User: The target is an ArsR family-like response regulator from bacteria.

Target sequence: MNTIKTQQFAKLLKALSGEIRLNIISYLASGEKCVCHIYKYFKLPQNLVSHHLGILRGSGLIKDRKEGKWVYYSLNERNIEKVTIFLQEIVQKKGEEKEEDSC

Starting minibinder sequence: HNITMEELKQILGNLMENRPDEEKLLELAEKVVEIASRNPIFAKIAKIKVEMVESLDDVIDMVITLSYDFAKSGASEEDFQELARLLASY

Predicted structure:
Amino acid sequence: MNTIKTQQFAKLLKALSGEIRLNIISYLASGEKCVCHIYKYFKLPQNLVSHHLGILRGSGLIKDRKEGKWVYYSLNERNIEKVTIFLQEIVQKKGEEKEEDSC
Amino acid sequence: HNITMEELKQILGNLMENRPDEEKLLELAEKVVEIASRNPIFAKIAKIKVEMVESLDDVIDMVITLSYDFAKSGASEEDFQELARLLASY
């Protein structure tokens, strides 16, 4: 049940399309972060950071948790793993015989 | 006066806050793609992003991500200034 559909995978790749979003993913790799720490870490306008967080959350690559007035973000590791697995399958090109000799 | 990378970040933030209407946003996106495509690597990136657009939300996101990434890693000083002034005009 771990095979990702091509359409679902394309949506995950679209969400990862951008240096800022990749850096957010990398930053969250060390653990859950409060949104205020995310704003301070990236030194970007809050509305720009919020835009990117919204894209990542809508894609399922990150998830939020609310605790009182605080919002926390963390990686959705299961969905991150789906991206890794799909890319590994592509690189391995399973089922392709490349011996040469064609005719 | 030359626009700095810090000023570009603010310009992009303001663009998110004061999004142009559909006609102007599509016009801006076309011009951003044209400028970014002057770098061969970014021409390929831009082509992929254009093909993945399905909504106006995708268009504004493409403008933001392509502009930031090109400005940071792919632009000559001349192209950076042209891009930044373009974005500021919207």

Expert: All structures and changes in binding described here are computed predictions, unconfirmed by measurement.

User: The first design combines K9E and E17N. Binder Lys9 rests against target Leu44, and binder Glu17 hydrogen-bonds to target Asn47. How does its predicted affinity compare with the start?

Expert: It is predicted to outperform the start and becomes the current lead. Glu9 touches target Leu44 and Pro45, Asn17 meets target Asn47 without the hydrogen bond, and binder Ile64 leaves target Leu48. Removing a positive charge near target Lys43 may help, but neither mutation is tested alone.

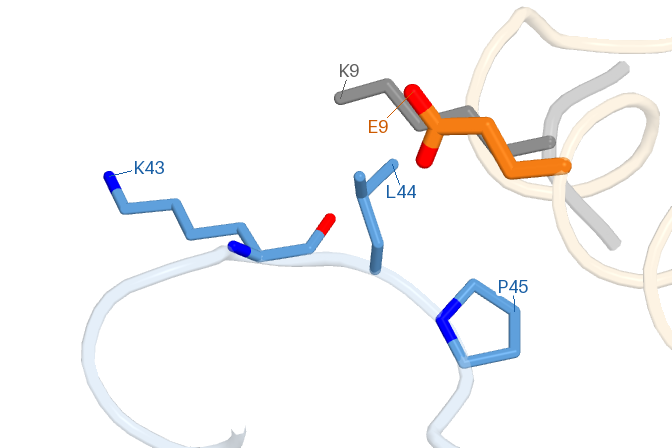
K9E beside target Lys43, Leu44 and Pro45, with the old side chain gray, the new one orange and target residues blue. Only one of the repeated predictions is pictured each time, with dashes for its possible hydrogen bonds; only those that persist from model to model count as bonds in the text.

User: Binder Asn17 touches target Asn47, Met52 contacts target Lys14, and Lys72 forms a salt bridge with target Glu19. Are N17W, M52N and K72A likely to reinforce the interaction?

Expert: No, they are predicted to undermine it severely. No reliable bound arrangement emerges, so new contacts are unknown. Alanine cannot keep the salt bridge, and asparagine offers less nonpolar surface than methionine; either could contribute.

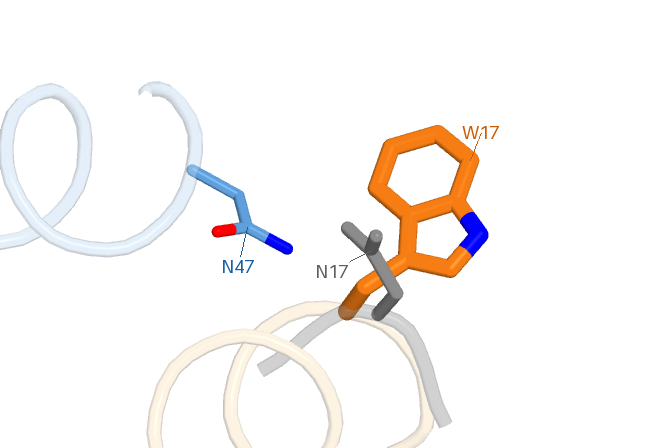
N17W overlaid on the earlier design's pose, beside target Asn47.

User: Binder Thr65 only grazes target Ser17, Arg21 and His52. Does T65P make this a better binder?

Expert: No, a far worse one in the prediction, with no trustworthy placement. Proline lacks the backbone hydrogen a helix needs, so it probably distorts the binder's fourth helix, which supplies much of the interface.

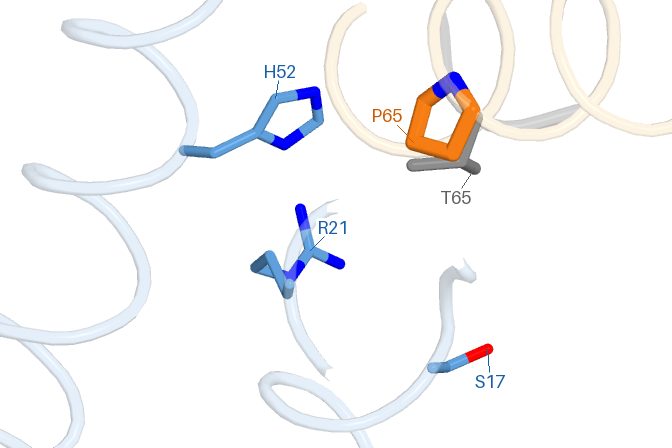
T65P overlaid on the earlier pose, near target Ser17, Arg21 and His52.

User: Binder Tyr68 lies against target Glu19 and Ile20, while binder Lys72 pairs with that glutamate and Ser73 brushes it. Y68Q, K72H and S73Y would impair recognition: true or false?

Expert: True, recognition is predicted to suffer. The bound geometry is uncertain, but giving up both an aromatic surface and a dependable positive charge is a plausible cost.

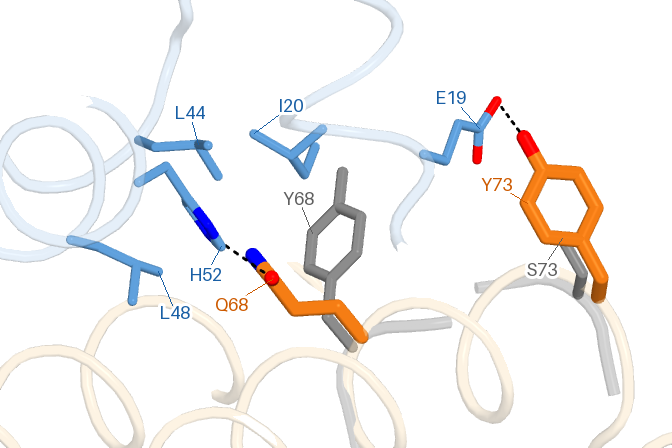
Y68Q and S73Y with target Glu19, Ile20, Leu44, Leu48 and His52.

User: Binder Met16 leans on target His51. How does M16I compare with the current lead in affinity?

Expert: It is predicted to outperform it by a wide margin and is carried forward. Ile16 keeps target His51 and adds Leu48. Binder Asp61 also gains target Ile55, while binder Leu12 eases off target Leu48. The gain belongs to this single mutation, probably because a compact, branched hydrophobic side chain fits this patch better than flexible methionine.

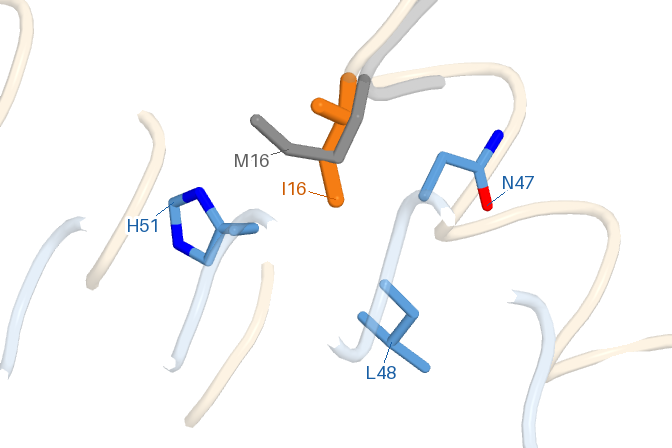
M16I beside target Asn47, Leu48 and His51.

User: Binder Gln10 touches target Pro45. Binder Asp61 forms a salt bridge with target Arg21, hydrogen-bonds to His51 and contacts Ile55. Are Q10M and D61K likely to strengthen the interaction?

Expert: No, it is expected to weaken greatly, and the binder cannot be placed reliably. Lysine would put a positive charge facing target Arg21, a likely cause, although Q10M may contribute.

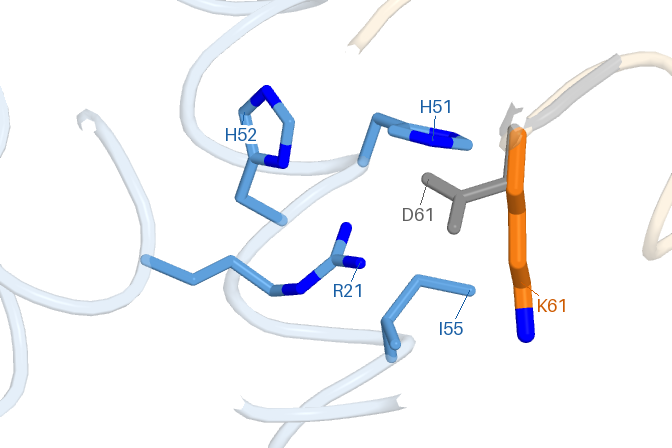
D61K overlaid on the earlier pose, among target Arg21, His51, His52 and Ile55.

User: Binder Leu12 now hardly reaches target Leu48. Does L12Y improve the binder?

Expert: No, predicted binding is worse. Tyr12 settles against target Leu48, binder Asn17 gains a hydrogen bond to target Asn47, and binder Ile64 meets target His51. These added contacts do not explain the decline.

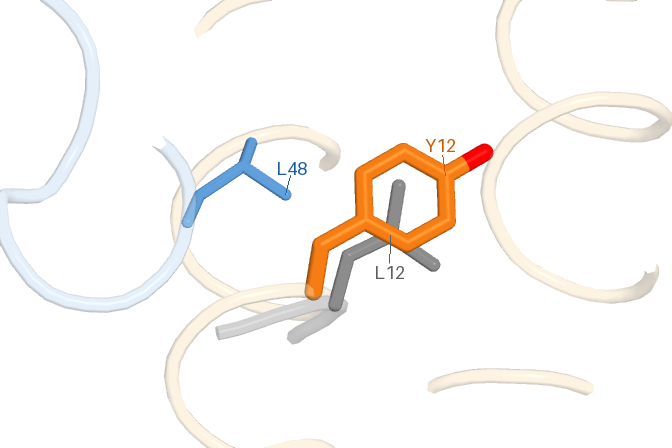
L12Y beside target Leu48.

User: Binder Lys49 hydrogen-bonds to target Ser17, Glu54 pairs with target Lys14, and Thr65 skims target Ser17, Arg21 and His52. Is it true that K49Y, E54D and T65S would impair recognition?

Expert: Yes, the predicted impairment is large. Tyr49 loses the hydrogen bond, Asp54 switches its salt bridge to target Lys11, and Ser65 makes only glancing contact. Disrupting the polar links to target Lys14 and Ser17 may be responsible.

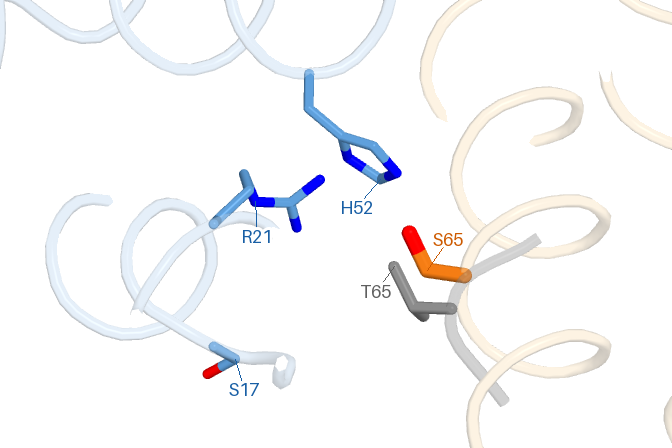
T65S near target Ser17, Arg21 and His52.

User: Binder Glu9 touches target Leu44 and Pro45, and Met52 lies against target Lys14, with a backbone hydrogen bond to it. How does a design with E9I and M52Y compare in affinity?

Expert: It is predicted to fall short of the current lead. Ile9 keeps the same partners, while Tyr52 retains the hydrogen bond but rests on target Ala10. Binder Glu54 loses its salt bridge and binder Gln10 leaves target Pro45, suggesting that the new side chains unsettle their neighbours.

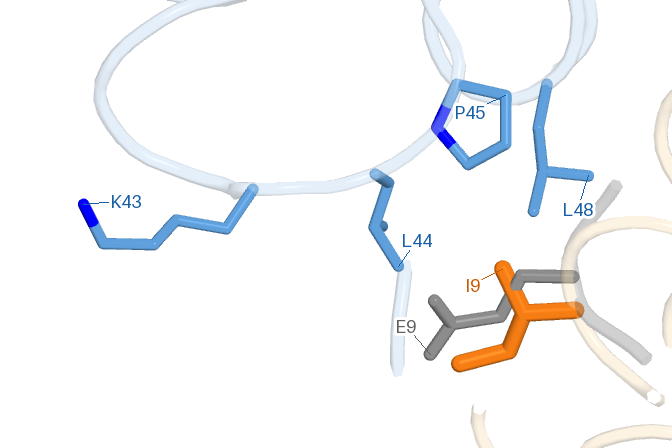
E9I with target Lys43, Leu44, Pro45 and Leu48.

User: Binder Glu9 contacts target Leu44 and Pro45, Asn17 touches target Asn47, and Ile60 has no lasting partner on the target. Are E9A, N17E and I60F likely to reinforce the interaction?

Expert: Yes, it is predicted to strengthen, and this becomes the current lead. Ala9 keeps target Pro45, and Glu17 keeps target Asn47. Binder Phe60 and Ile64 now lie against target His51, where binder Asp61 retains only its hydrogen bond, and binder Tyr68 reaches target Leu44. An aromatic ring beside the histidine may help, though its share is not isolated.

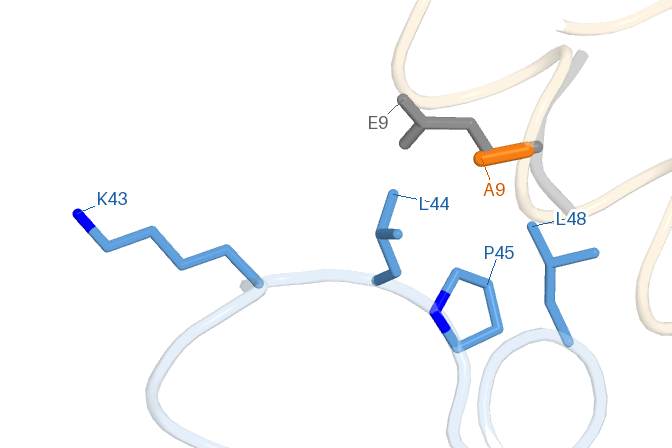
E9A with target Lys43, Leu44, Pro45 and Leu48.

User: Binder Glu17 touches target Asn47, and Asp61 engages target Arg21, His51 and Ile55. Do E17Y and D61N make a better binder?

Expert: No, a much worse one is predicted. Tyr17 scarcely meets target Asn47. Asn61 keeps target His51 and Ile55 but loses the Arg21 salt bridge. Binder Glu54 also parts from target Lys14, and binder Tyr68 from target Leu44. Asparagine resembles aspartate in shape, so the missing charge is a likely factor, alongside E17Y.

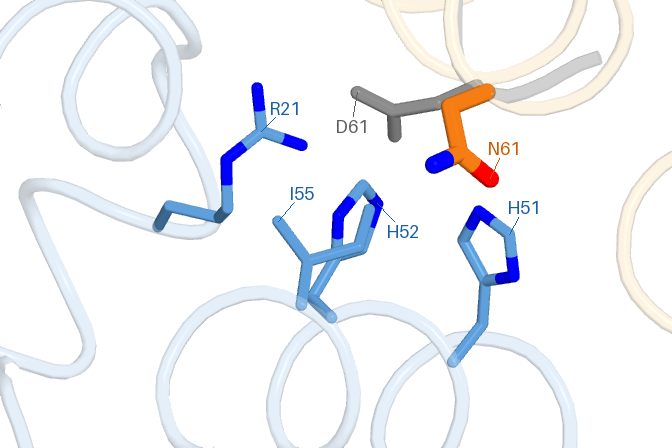
D61N among target Arg21, His51, His52 and Ile55.

User: Binder Asn14 brushes target Asn47, Met52 covers target Ala10 and Lys14, and Glu54 pairs with that lysine. N14S, M52I and E54W would impair recognition: true or false?

Expert: True, modelled recognition drops sharply, with no dependable bound structure. Tryptophan in the binder's loop cannot replace the salt bridge, and isoleucine may lack methionine's reach.

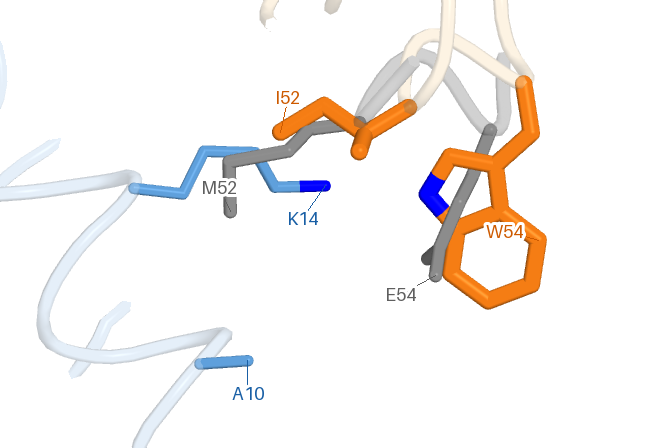
M52I and E54W overlaid on the earlier pose, beside target Ala10 and Lys14.

User: Binder Met52 contacts target Ala10 and Lys14, and Ile64 touches target His51. How does affinity with M52F and I64Y compare with the current lead?

Expert: It is predicted to fall far short. Phe52 keeps target Lys14 but not Ala10, and binder Thr65 gains target Gly18. Tyr64 still meets target His51, but binder Phe60 and Asp61 lose their links to it, and binder Glu17 leaves target Asn47. The bulkier rings may crowd the interface.

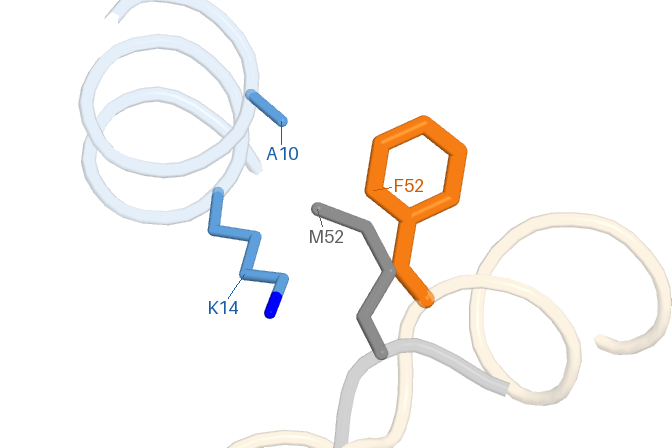
M52F beside target Ala10 and Lys14.

User: Binder Asp61 and Ile64 both contact target His51, and the aspartate also engages target Arg21 and Ile55. Are D61T and I64M likely to reinforce binding?

Expert: No, it is expected to be badly undermined. The binder's position is too uncertain to assign contacts. Losing the negative charge opposite target Arg21 is again a plausible cause, though again another mutation accompanies it.

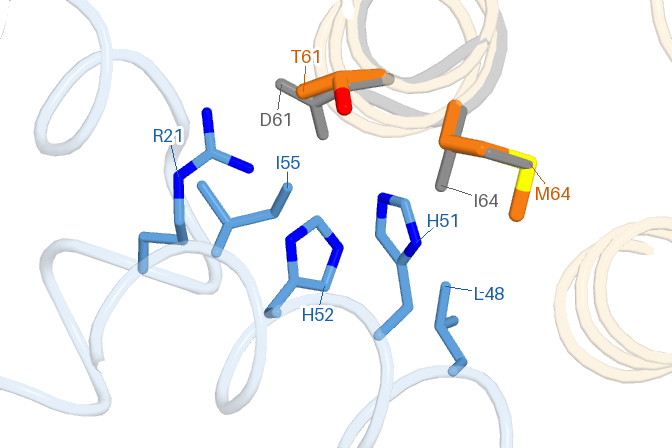
D61T and I64M overlaid on the earlier pose, with target Arg21, Leu48, His51, His52 and Ile55.

User: Binder Asp69 hydrogen-bonds to the backbone of target Glu19 despite their like charges, and binder Lys72 pairs with that glutamate's side chain. Do D69E and K72Q make a better binder?

Expert: No, a worse one by prediction. Glu69 keeps the hydrogen bond and rests against target Glu19, but Gln72 only grazes it. The lost salt bridge probably outweighs the added contact.

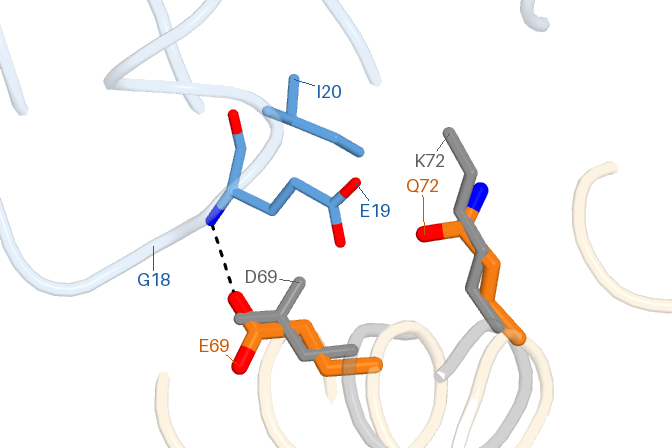
D69E and K72Q near target Gly18, Glu19 and Ile20.

User: Binder Gln10 touches target Pro45, Tyr68 spans target Ile20 and Leu44, and Asp69 bonds to the backbone of target Glu19. Is it true that Q10I, Y68W and D69Q would impair recognition?

Expert: Yes, recognition is predicted to decline. Trp68 keeps both partners and adds a hydrogen bond to target Glu19, but Ile10 and Gln69 make only faint contact. Binder Lys49 also loses a hydrogen bond to target Ser17. Together, these losses may exceed the gain.

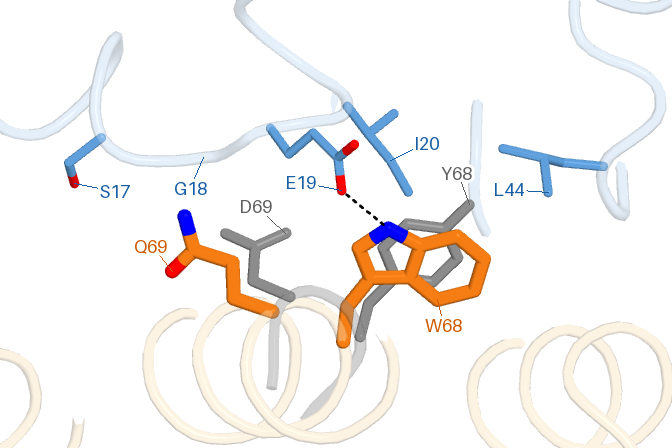
Y68W and D69Q with target Ser17, Gly18, Glu19, Ile20 and Leu44.

User: Binder Ala9 touches target Pro45, and Phe60 rests against target His51. How does a design with A9R and F60L compare in affinity?

Expert: It is predicted to fall far below the current lead. Arg9 reaches target Leu44 and Pro45, while binder Tyr68 loses that leucine. Neither Leu60 nor Ile64 of the binder stays against target His51, although binder Asp61 gains contact there. Losing the ring and returning a positive charge near target Lys43 could both matter.

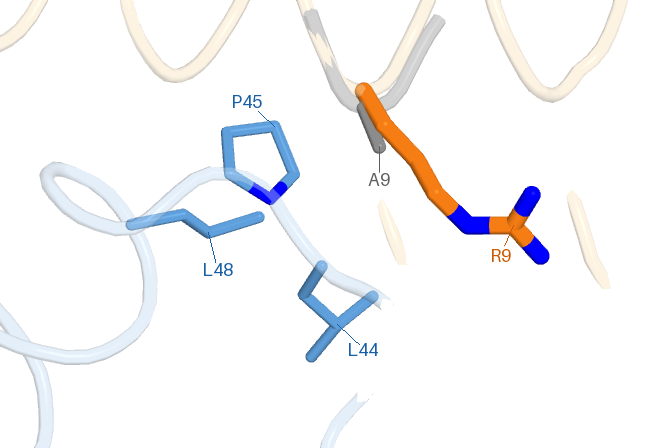
A9R beside target Leu44, Pro45 and Leu48.

User: Which design ranks highest overall, and what does this target want from a binder?

Expert: The current lead, which is predicted to bind far better than the start. It carries K9A, M16I and I60F, with binder position 17 back at its starting glutamate.

Final sequence: HNITMEELAQILGNLIENRPDEEKLLELAEKVVEIASRNPIFAKIAKIKVEMVESLDDVFDMVITLSYDFAKSGASEEDFQELARLLASY

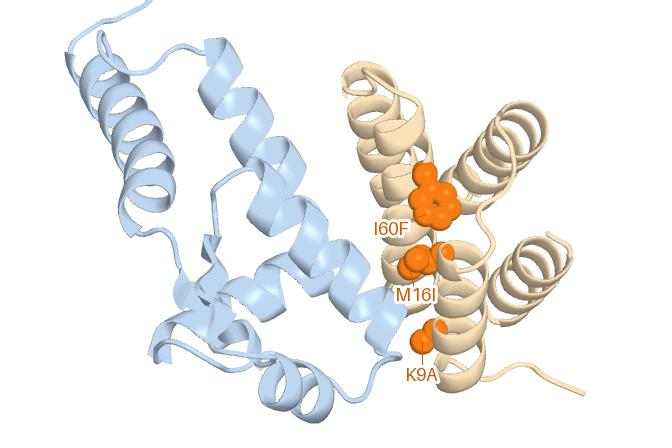
The final complex, with the target pale blue, the binder pale orange and side chains that differ from the start as orange spheres.

The predictions favor hydrophobic cover around target Leu48 and His51. Binder Ile16 has the clearest support, accompanied by an aromatic ring at position 60 and isoleucine at 64. They also favor keeping a small residue at binder position 9, flexible Met52 against target Ala10 and Lys14, and Tyr68 against target Ile20 and Leu44.

Around these contacts, they favor complementary charges: binder Asp61 facing target Arg21, binder Glu54 and Asp58 facing target Lys14, and binder Lys72 facing target Glu19. Hydrogen bonds join binder Gly13, Lys49 and Asp69 to target Asn47, Ser17 and Glu19, respectively.

The predictions argue against proline at binder position 65 and tyrosine at 12. Less directly, since those mutations come in combinations, they disfavor removing salt bridges or placing bulky rings at binder positions 52 and 64.